Student: The target is a STAS domain-containing protein from Telmatospirillum, and the binder is a nanobody.
Target sequence: MDFEIKDFGGASELWLRGRLTFDANVTFRTIFETLGKKHGQRITADISGLDFIDSAGLGMLLLLKEASGDRLTLRSPRGQVNRLLSACHFHTIVPVTDWGDAAMEAGRDSRMCPAPGL
Starting nanobody: DVQLVESGGGLVQPGGSLRLSCAASGRTLGNDAVGWFRQAPGKAREFVVAILRSGGTLDAVSLEGRFTISRDNAKNTVYLQINSLRPEDTAVYYCASSSRRVTSLYSFMLWVDYWGQGTLVTVSS

Computed backbone of the complex, before any changes:
């Protein structure tokens, strides 16, 4: 997994690419420490470059939401990422904008969501 | 040089029980959060259970309490008791630890520092 952070004075953009899974934990520590020092700052995470996310990846995003003082927004989920976020109704926890496929096809069957307790 | 060594894996029948051990060298586990993960063939590694430095435990709700973690600080060893074994529990079981103080499942997963090599558990009739 790769990332880029763009700082706009009082707000940050985080660009993620590749796979956000448990194996990304070392890379995500760097992100978490960098953005966590800016406690309460607005963070927009562009996830258009993510090809895959799992339950561990969702957990990492929840930790980042906490570090931002609940000011995290996700932008542009695509493919599998769009489908997983839709199935979990993740937008009820973290705002999501610019849905890539424009359709939330998973419906309300929460059993398709692999993240227990969400 | 830190090493985690799992033992106690093997072939067991459905409905049986097994106790896995994780012995550490180069580090005192009593100061760590220590947990167990497992990986079934063709599947992603998944969290099973952890014990925090405080002695509090975190467990995967889907496992319905069949997995119990305990710690023996005198032996620098952590145990996983697996009861009512099912074929779906067939996996390589990994011991893992974090030296960072953690209080949640996701922060434990983020800050895992050390892994054992794993021990195979096969549940078959």
């Amino acid at each position: 997994m790769d990332f880029e952070i763009k700082d706009f004075g009082g707000a940050s953009e985080l660009w993620l690419r590749g796979r956000l899974t448990f194996d990304a934990n070392v890379t995500f520590r760097t992100i978490f420490e960098t953005l966590g020092k800016k406690h309460g700052q607005r963070i927009t995470a562009d996830i258009s470059g993510l090809d895959f996310i799992d339950s561990a990846g969702l957990g990492m995003l929840l930790l980042l939401k906490e570090a931002s003082g609940d000011r995290l927004t996700l932008r542009s989920p695509r493919g599998q990422v769009n489908r997983l976020l839709s199935a979990c109704h993740f937008h009820t926890i973290v705002p999501v904008t610019d849905w890539g496929d424009a359709a939330m096809e998973a419906g309300r069957d929460s059993r398709m969501c692999p993240a227990p307790g969400l | 040089d830190v090493q985690l060594v799992e033992s106690g894996g093997g072939l067991v029948q459905p409905g049986g029980s097994l106790r896995l051990s994780c012995a550490a060298s180069g580090r005192t586990l009593g100061n760590d959060a220590v947990g167990w993960f497992r990986q079934a063939p063709g599947k992603a590694r998944e969290f099973v259970v952890a014990i925090l430095r405080s002695g509090g435990t975190l467990d995967a709700v889907s496992l319905e309490g069949r997995f119990t973690i305990s710690r023996d600080n005198a032996k620098n060893t952590v145990y996983l008791q697996i009861n009512s074994l099912r074929p779906e529990d067939t996996a390589v079981y990994y011991c893992a630890s974090s030296s960072r103080r953690v209080t949640s499942l996701y922060s434990f997963m983020l800050w895992v520092d050390y892994w054992g090599q794993g021990t195979l558990v096969t549940v078959s009739s």
The structures and the binding outcomes we discuss are all computed predictions; none has been measured at the bench.

Student: The first substitution is D113Q, late in the nanobody's CDR3 loop. D113 forms a salt bridge with the target's R29. Would the D113Q variant be predicted to bind less well than the starting design?

Tutor: No, it is predicted to bind better, so Q113 is carried forward in the current lead. Glutamine has no charge, so the salt bridge goes, and Q113 makes no steady contact with the target in its place. The contacts don't explain the gain. They show only that this salt bridge isn't essential to the predicted binding.

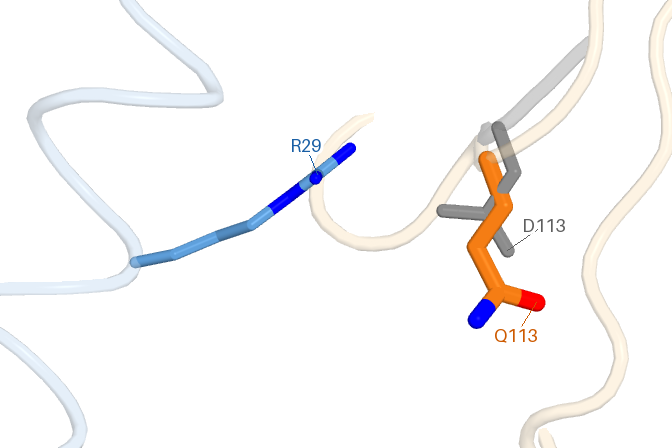
Close-up of D113Q near the target's R29, with the old side chain in gray, the new one in orange and the target residue in blue. Only one of the repeated predictions is pictured each time, with dashes for its possible hydrogen bonds; the discussion ignores those that don't recur across predictions.

Student: Next is L110I, also in CDR3. In the current lead, L110 packs against the target's N25, F28, R29, F32 and L63, and its backbone hydrogen-bonds to R29. Should L110I be avoided?

Tutor: In this background, yes: predicted binding drops, and L110 stays. I110 keeps the backbone bond and most of the packing, but exchanges F32 for M60. Elsewhere, the nanobody's R100 loses its salt bridge with the target's E33. Isoleucine is as greasy as leucine but branches closer to the backbone, so the drop may reflect shape rather than polarity, along with that lost charge pair.

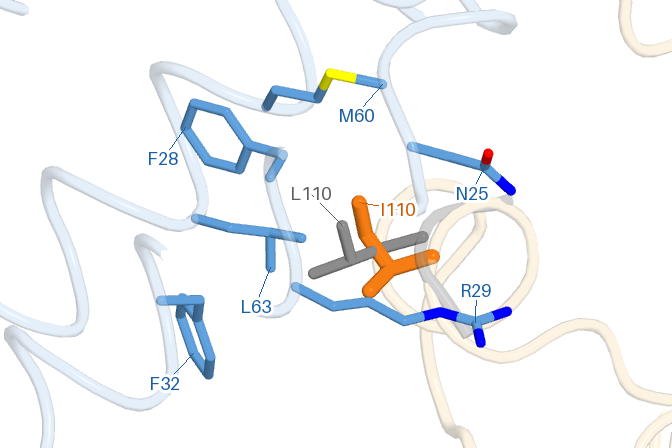
Close-up of L110I with the target's N25, F28, R29, F32, M60 and L63.

Student: The neighbouring W111 packs on the target's R29, F32 and E33. Describe the change in predicted affinity resulting from W111Y.

Tutor: Predicted affinity holds steady, so the current lead keeps W111. Y111 packs on the same three residues and adds a hydrogen bond to E33. Tyrosine is smaller than tryptophan but still aromatic, and its hydroxyl can hydrogen-bond. Perhaps the new bond makes up for the lost surface.

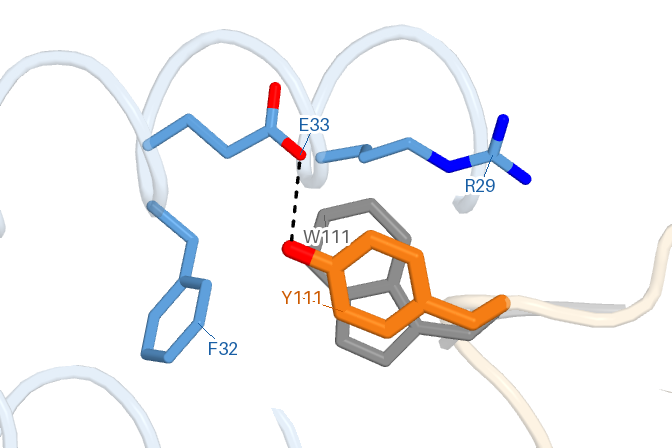
Close-up of W111Y with the target's R29, F32 and E33.

Student: Now a double variant, S104G with L110T. S104 sits in CDR3 and only just reaches the target's L63, while L110 has the packing and backbone bond we've described. Is the pair harmful or helpful to the predicted complex?

Tutor: Harmful, by a large margin, and neither substitution is kept. The model finds no reliable pose, so there are no new contacts to read. Threonine is smaller and more polar than leucine, which would suit a largely greasy contact poorly. Still, the two changes came together, so the blame can't be assigned to either.

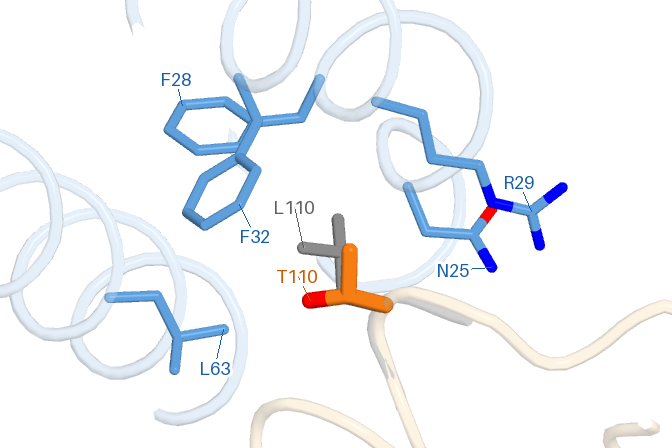
Close-up of L110T, laid onto the earlier design's pose, with the target's N25, F28, R29, F32 and L63.

Student: Then take position 110 alone, with L110Y. The leucine there packs among N25, F28, R29, F32 and L63. Is predicted binding gained or reduced?

Tutor: Reduced, and heavily, so L110 remains. Again the pose can't be trusted. Since this is a single substitution, the loss does belong to it. Tyrosine is much bulkier than leucine and carries a polar hydroxyl, so it is probably a poor match for a space that leucine fills.

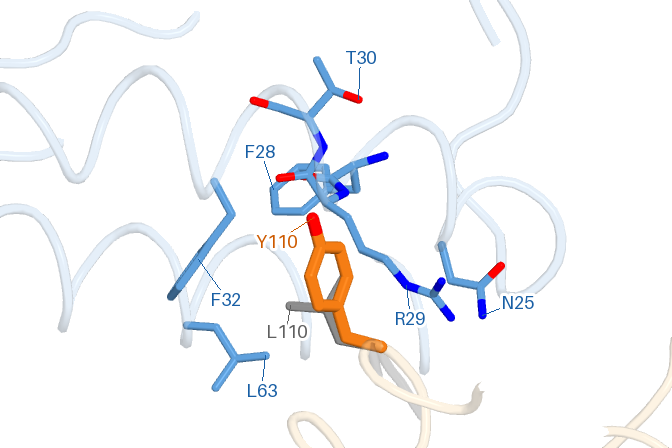
Close-up of L110Y, laid onto the earlier design's pose, with the target's N25, F28, R29, T30, F32 and L63.

Student: What about Y106W? Y106 is in the middle of CDR3 and packs on the target's G59, L62 and L63. Would this variant be predicted to bind less well than the current lead?

Tutor: No, about as well, so Y106 stays. W106 still packs on G59 and L63, gives up L62, and picks up S55, A56 and L118. A large aromatic ring seems able to settle here in more than one way, with the gains and losses roughly cancelling.

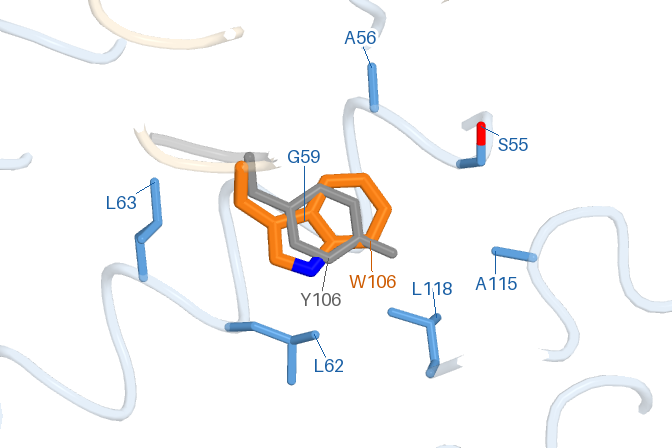
Close-up of Y106W with the target's S55, A56, G59, L62, L63, A115 and L118.

Student: Another double: L110K with V112G. L110 does the packing we know, and V112, two places along in CDR3, makes a backbone hydrogen bond to R29. Should this pair be avoided?

Tutor: Yes, predicted binding falls sharply, and both original residues stay. No dependable pose emerges. Lysine would bring a positive charge close to the target's own positive R29, which is a likely problem. Glycine also makes the loop more flexible, though, and nothing here separates the two effects.

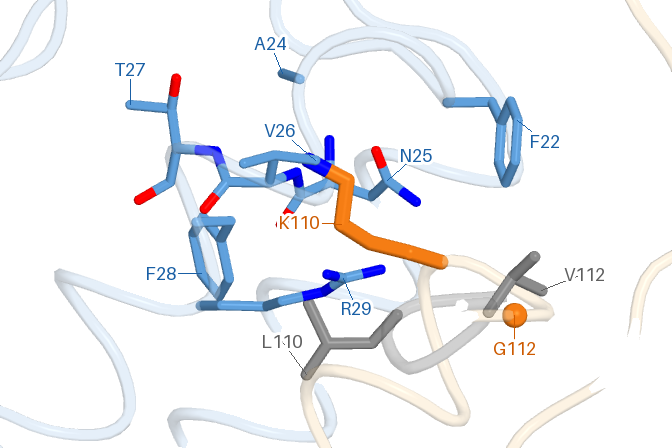
Close-up of L110K and V112G, laid onto the earlier design's pose, with the target's F22, A24, N25, V26, T27, F28 and R29.

Student: Back to position 113, where the current lead has a glutamine with no steady target contact. Describe the change in predicted affinity resulting from Q113W.

Tutor: Predicted affinity falls a long way, and Q113 is retained. The variant has no trustworthy pose. Having no steady contact evidently doesn't mean any side chain will do: tryptophan is far larger and greasier than glutamine, and its bulk may disturb the loop or its surroundings.

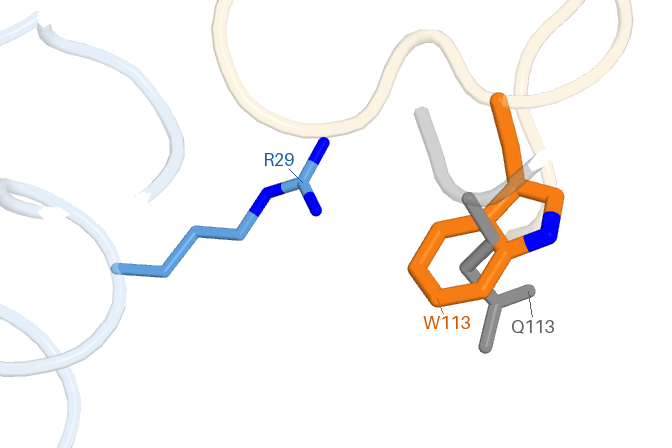
Close-up of Q113W near the target's R29.

Student: Now Y106W returns, this time with W111D. Y106 packs on G59, L62 and L63, and W111 on R29, F32 and E33. Is the pair harmful or helpful to the predicted complex?

Tutor: Harmful, and severely, so neither is adopted. The pose is unreliable. Y106W alone was roughly neutral, so suspicion falls on W111D, or on the combination. Aspartate gives up the aromatic surface and puts a negative charge near the target's negative E33, which is a plausible cause.

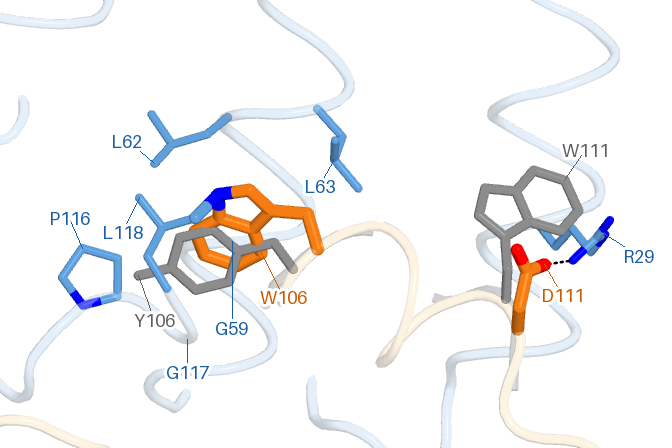
Close-up of Y106W and W111D with the target's R29, G59, L62, L63, P116, G117 and L118.

Student: Position 110 again, with L110E. This leucine packs beside R29, so might an acid do well there? Is predicted binding gained or reduced?

Tutor: Reduced, by a large amount, and L110 stays. No convincing pose is found. Your idea is reasonable, since glutamate and arginine attract. But F28, F32 and L63 are greasy, and burying a charge among them is probably too costly for R29 to repay.

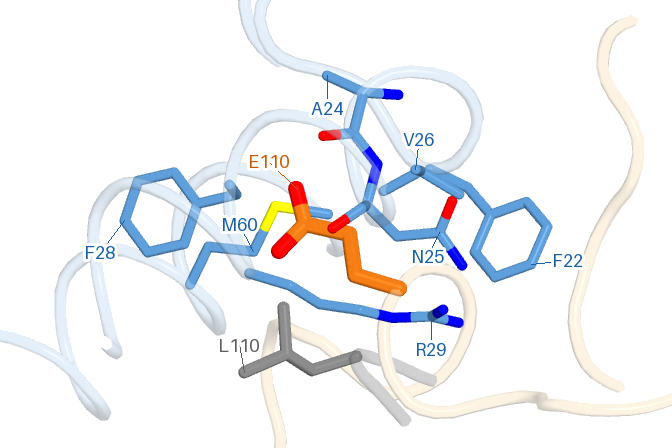
Close-up of L110E, laid onto the earlier design's pose, with the target's F22, A24, N25, V26, F28, R29 and M60.

Student: S107, next to Y106 in CDR3, only grazes the target's L63. Would the S107L variant be predicted to bind less well than the current lead?

Tutor: No, about as well, so S107 is kept. L107 now packs properly on L63, as one greasy side chain against another, but W111 loses its contact with F32. The new contact may simply be offset by the lost one.

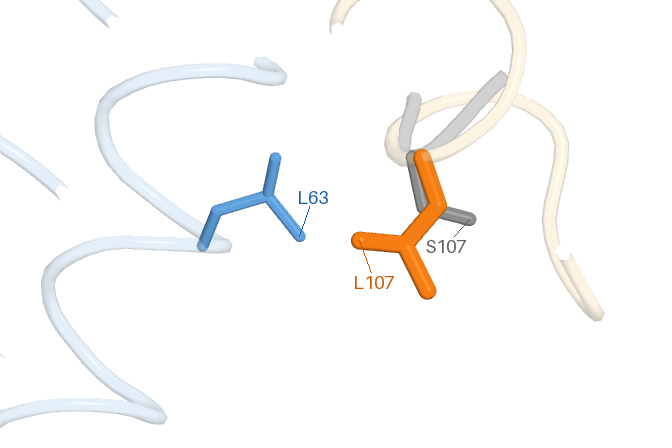
Close-up of S107L with the target's L63.

Student: Next come R100I and Y106R together. R100, early in CDR3, forms the salt bridge with E33, and Y106 packs on G59, L62 and L63. Should this pair be avoided?

Tutor: Yes, predicted binding collapses, and both residues stay as they were. There is no reliable pose. Isoleucine can't form a salt bridge, and arginine puts a charge where an aromatic ring met leucines. Either could hurt, and the two can't be told apart here.

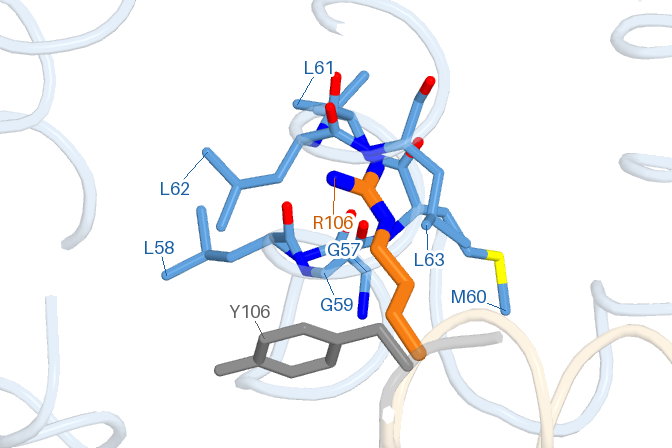
Close-up of Y106R, laid onto the earlier design's pose, with the target's G57, L58, G59, M60, L61, L62 and L63.

Student: A gentler-looking pair is Y106F with W111L, at those same two packing positions. Describe the change in predicted affinity.

Tutor: Predicted affinity falls steeply, and the current lead is unchanged. Once more the pose is unreliable. Phenylalanine keeps the ring at 106 and loses only the hydroxyl, whereas leucine removes the aromatic ring at 111. That makes W111L the likelier culprit, but it's an inference, because neither was tried alone.

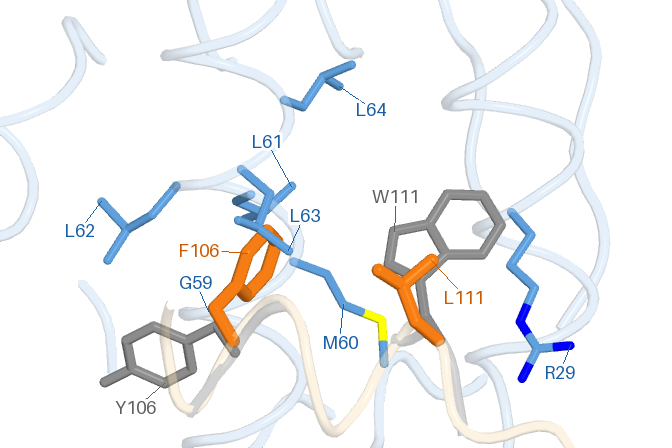
Close-up of Y106F and W111L, laid onto the earlier design's pose, with the target's R29, G59, M60, L61, L62, L63 and L64.

Student: W111Y comes back, now joined by L105Q. L105 is a CDR3 residue with no steady target contact, and W111 packs on R29, F32 and E33. Is the pair harmful or helpful to the predicted complex?

Tutor: Helpful, so Q105 and Y111 both join the current lead. Y111 packs on R29 and E33 and hydrogen-bonds to E33, while M109 and L110 each gain packing on the target's M60. Q105 still makes no steady contact. As W111Y alone was neutral, the gain seems to need L105Q, either by itself or in partnership, but the contacts don't show how.

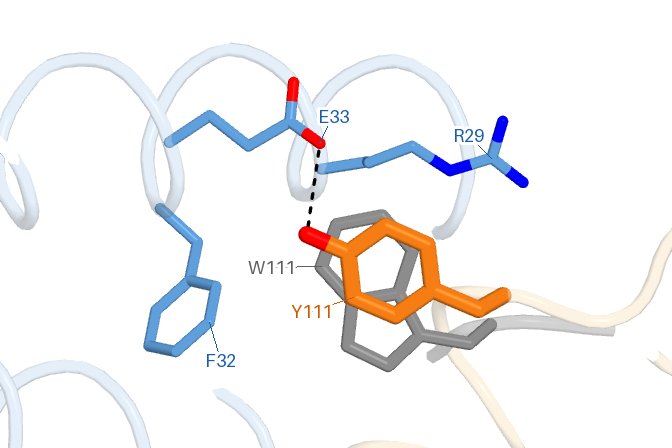
Close-up of W111Y with the target's R29, F32 and E33.

Student: With Q105 and Y111 in place, L110I is tried again. L110 now packs on N25, F28, F32, M60 and L63, and keeps its backbone bond to R29. Is predicted binding gained or reduced?

Tutor: Gained this time, so I110 is carried forward. It packs on N25, R29, F32 and L63 and retains the backbone bond. In the earlier background the same substitution lost contact with F32 and cost the R100 to E33 salt bridge; here both are present. The altered neighbours probably let isoleucine fit better.

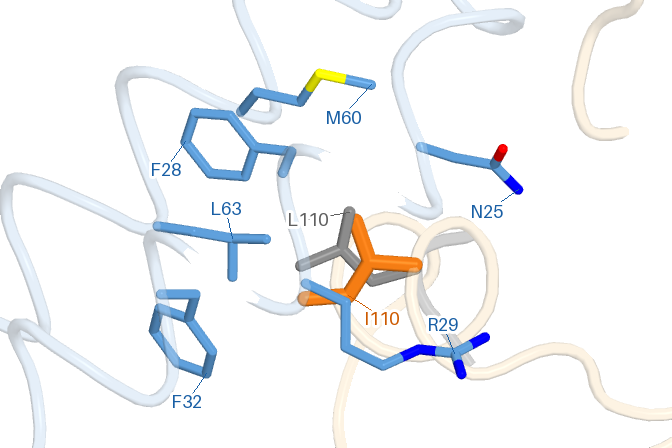
Close-up of L110I with the target's N25, F28, R29, F32, M60 and L63.

Student: L58V moves to a different loop, CDR2, where L58 has no steady target contact. Would this variant be predicted to bind less well than the current lead?

Tutor: No, about as well, so L58 stays. V58 doesn't make steady contact either. Swapping one greasy side chain for a slightly smaller one, away from the target, would be expected to change little.

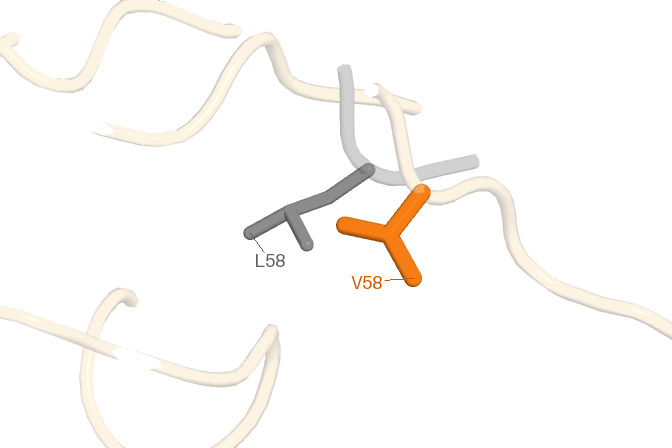
Close-up of L58V, where no target residue is close enough to be drawn.

Student: So which design finishes as the overall best?

Tutor: The one carrying L105Q, L110I, W111Y and D113Q, which is predicted to bind far better than the start.
Final nanobody: DVQLVESGGGLVQPGGSLRLSCAASGRTLGNDAVGWFRQAPGKAREFVVAILRSGGTLDAVSLEGRFTISRDNAKNTVYLQINSLRPEDTAVYYCASSSRRVTSQYSFMIYVQYWGQGTLVTVSS

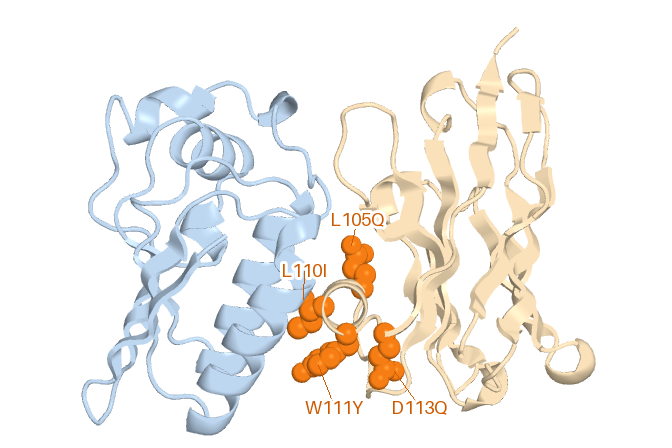
The whole final complex, with the target in pale blue, the binder in pale orange and the side chains that differ from the start as orange spheres.

Student: What does this target want from a binder, then?

Tutor: The predictions favor a CDR3 that lays greasy and aromatic side chains against the target's helices. Position 110 is the most demanding. It wants a medium-sized greasy residue, leucine or isoleucine depending on its neighbours; tyrosine and glutamate each fail there alone, and threonine and lysine fail in company. Position 111 favors an aromatic, with tyrosine adding a hydrogen bond to E33. Aspartate and leucine look poor there, though each was tested alongside a change at 106.

Position 106 accepts tyrosine or tryptophan, and arginine is doubtful, having been tried only with R100I. R100 is worth keeping for its salt bridge with E33. M109, which packs on F22, A56 and M60, and V112, with its backbone bond to R29, also belong to the final interface, but neither was tested on its own.

Finally, residues without steady contacts still deserve care. At 113, glutamine is favored over aspartate, while bulky tryptophan is to be avoided. Glutamine at 105 appears to help, though only in a pair with W111Y. And a substitution that fails in one background may be worth retrying after its neighbours change, as L110I shows.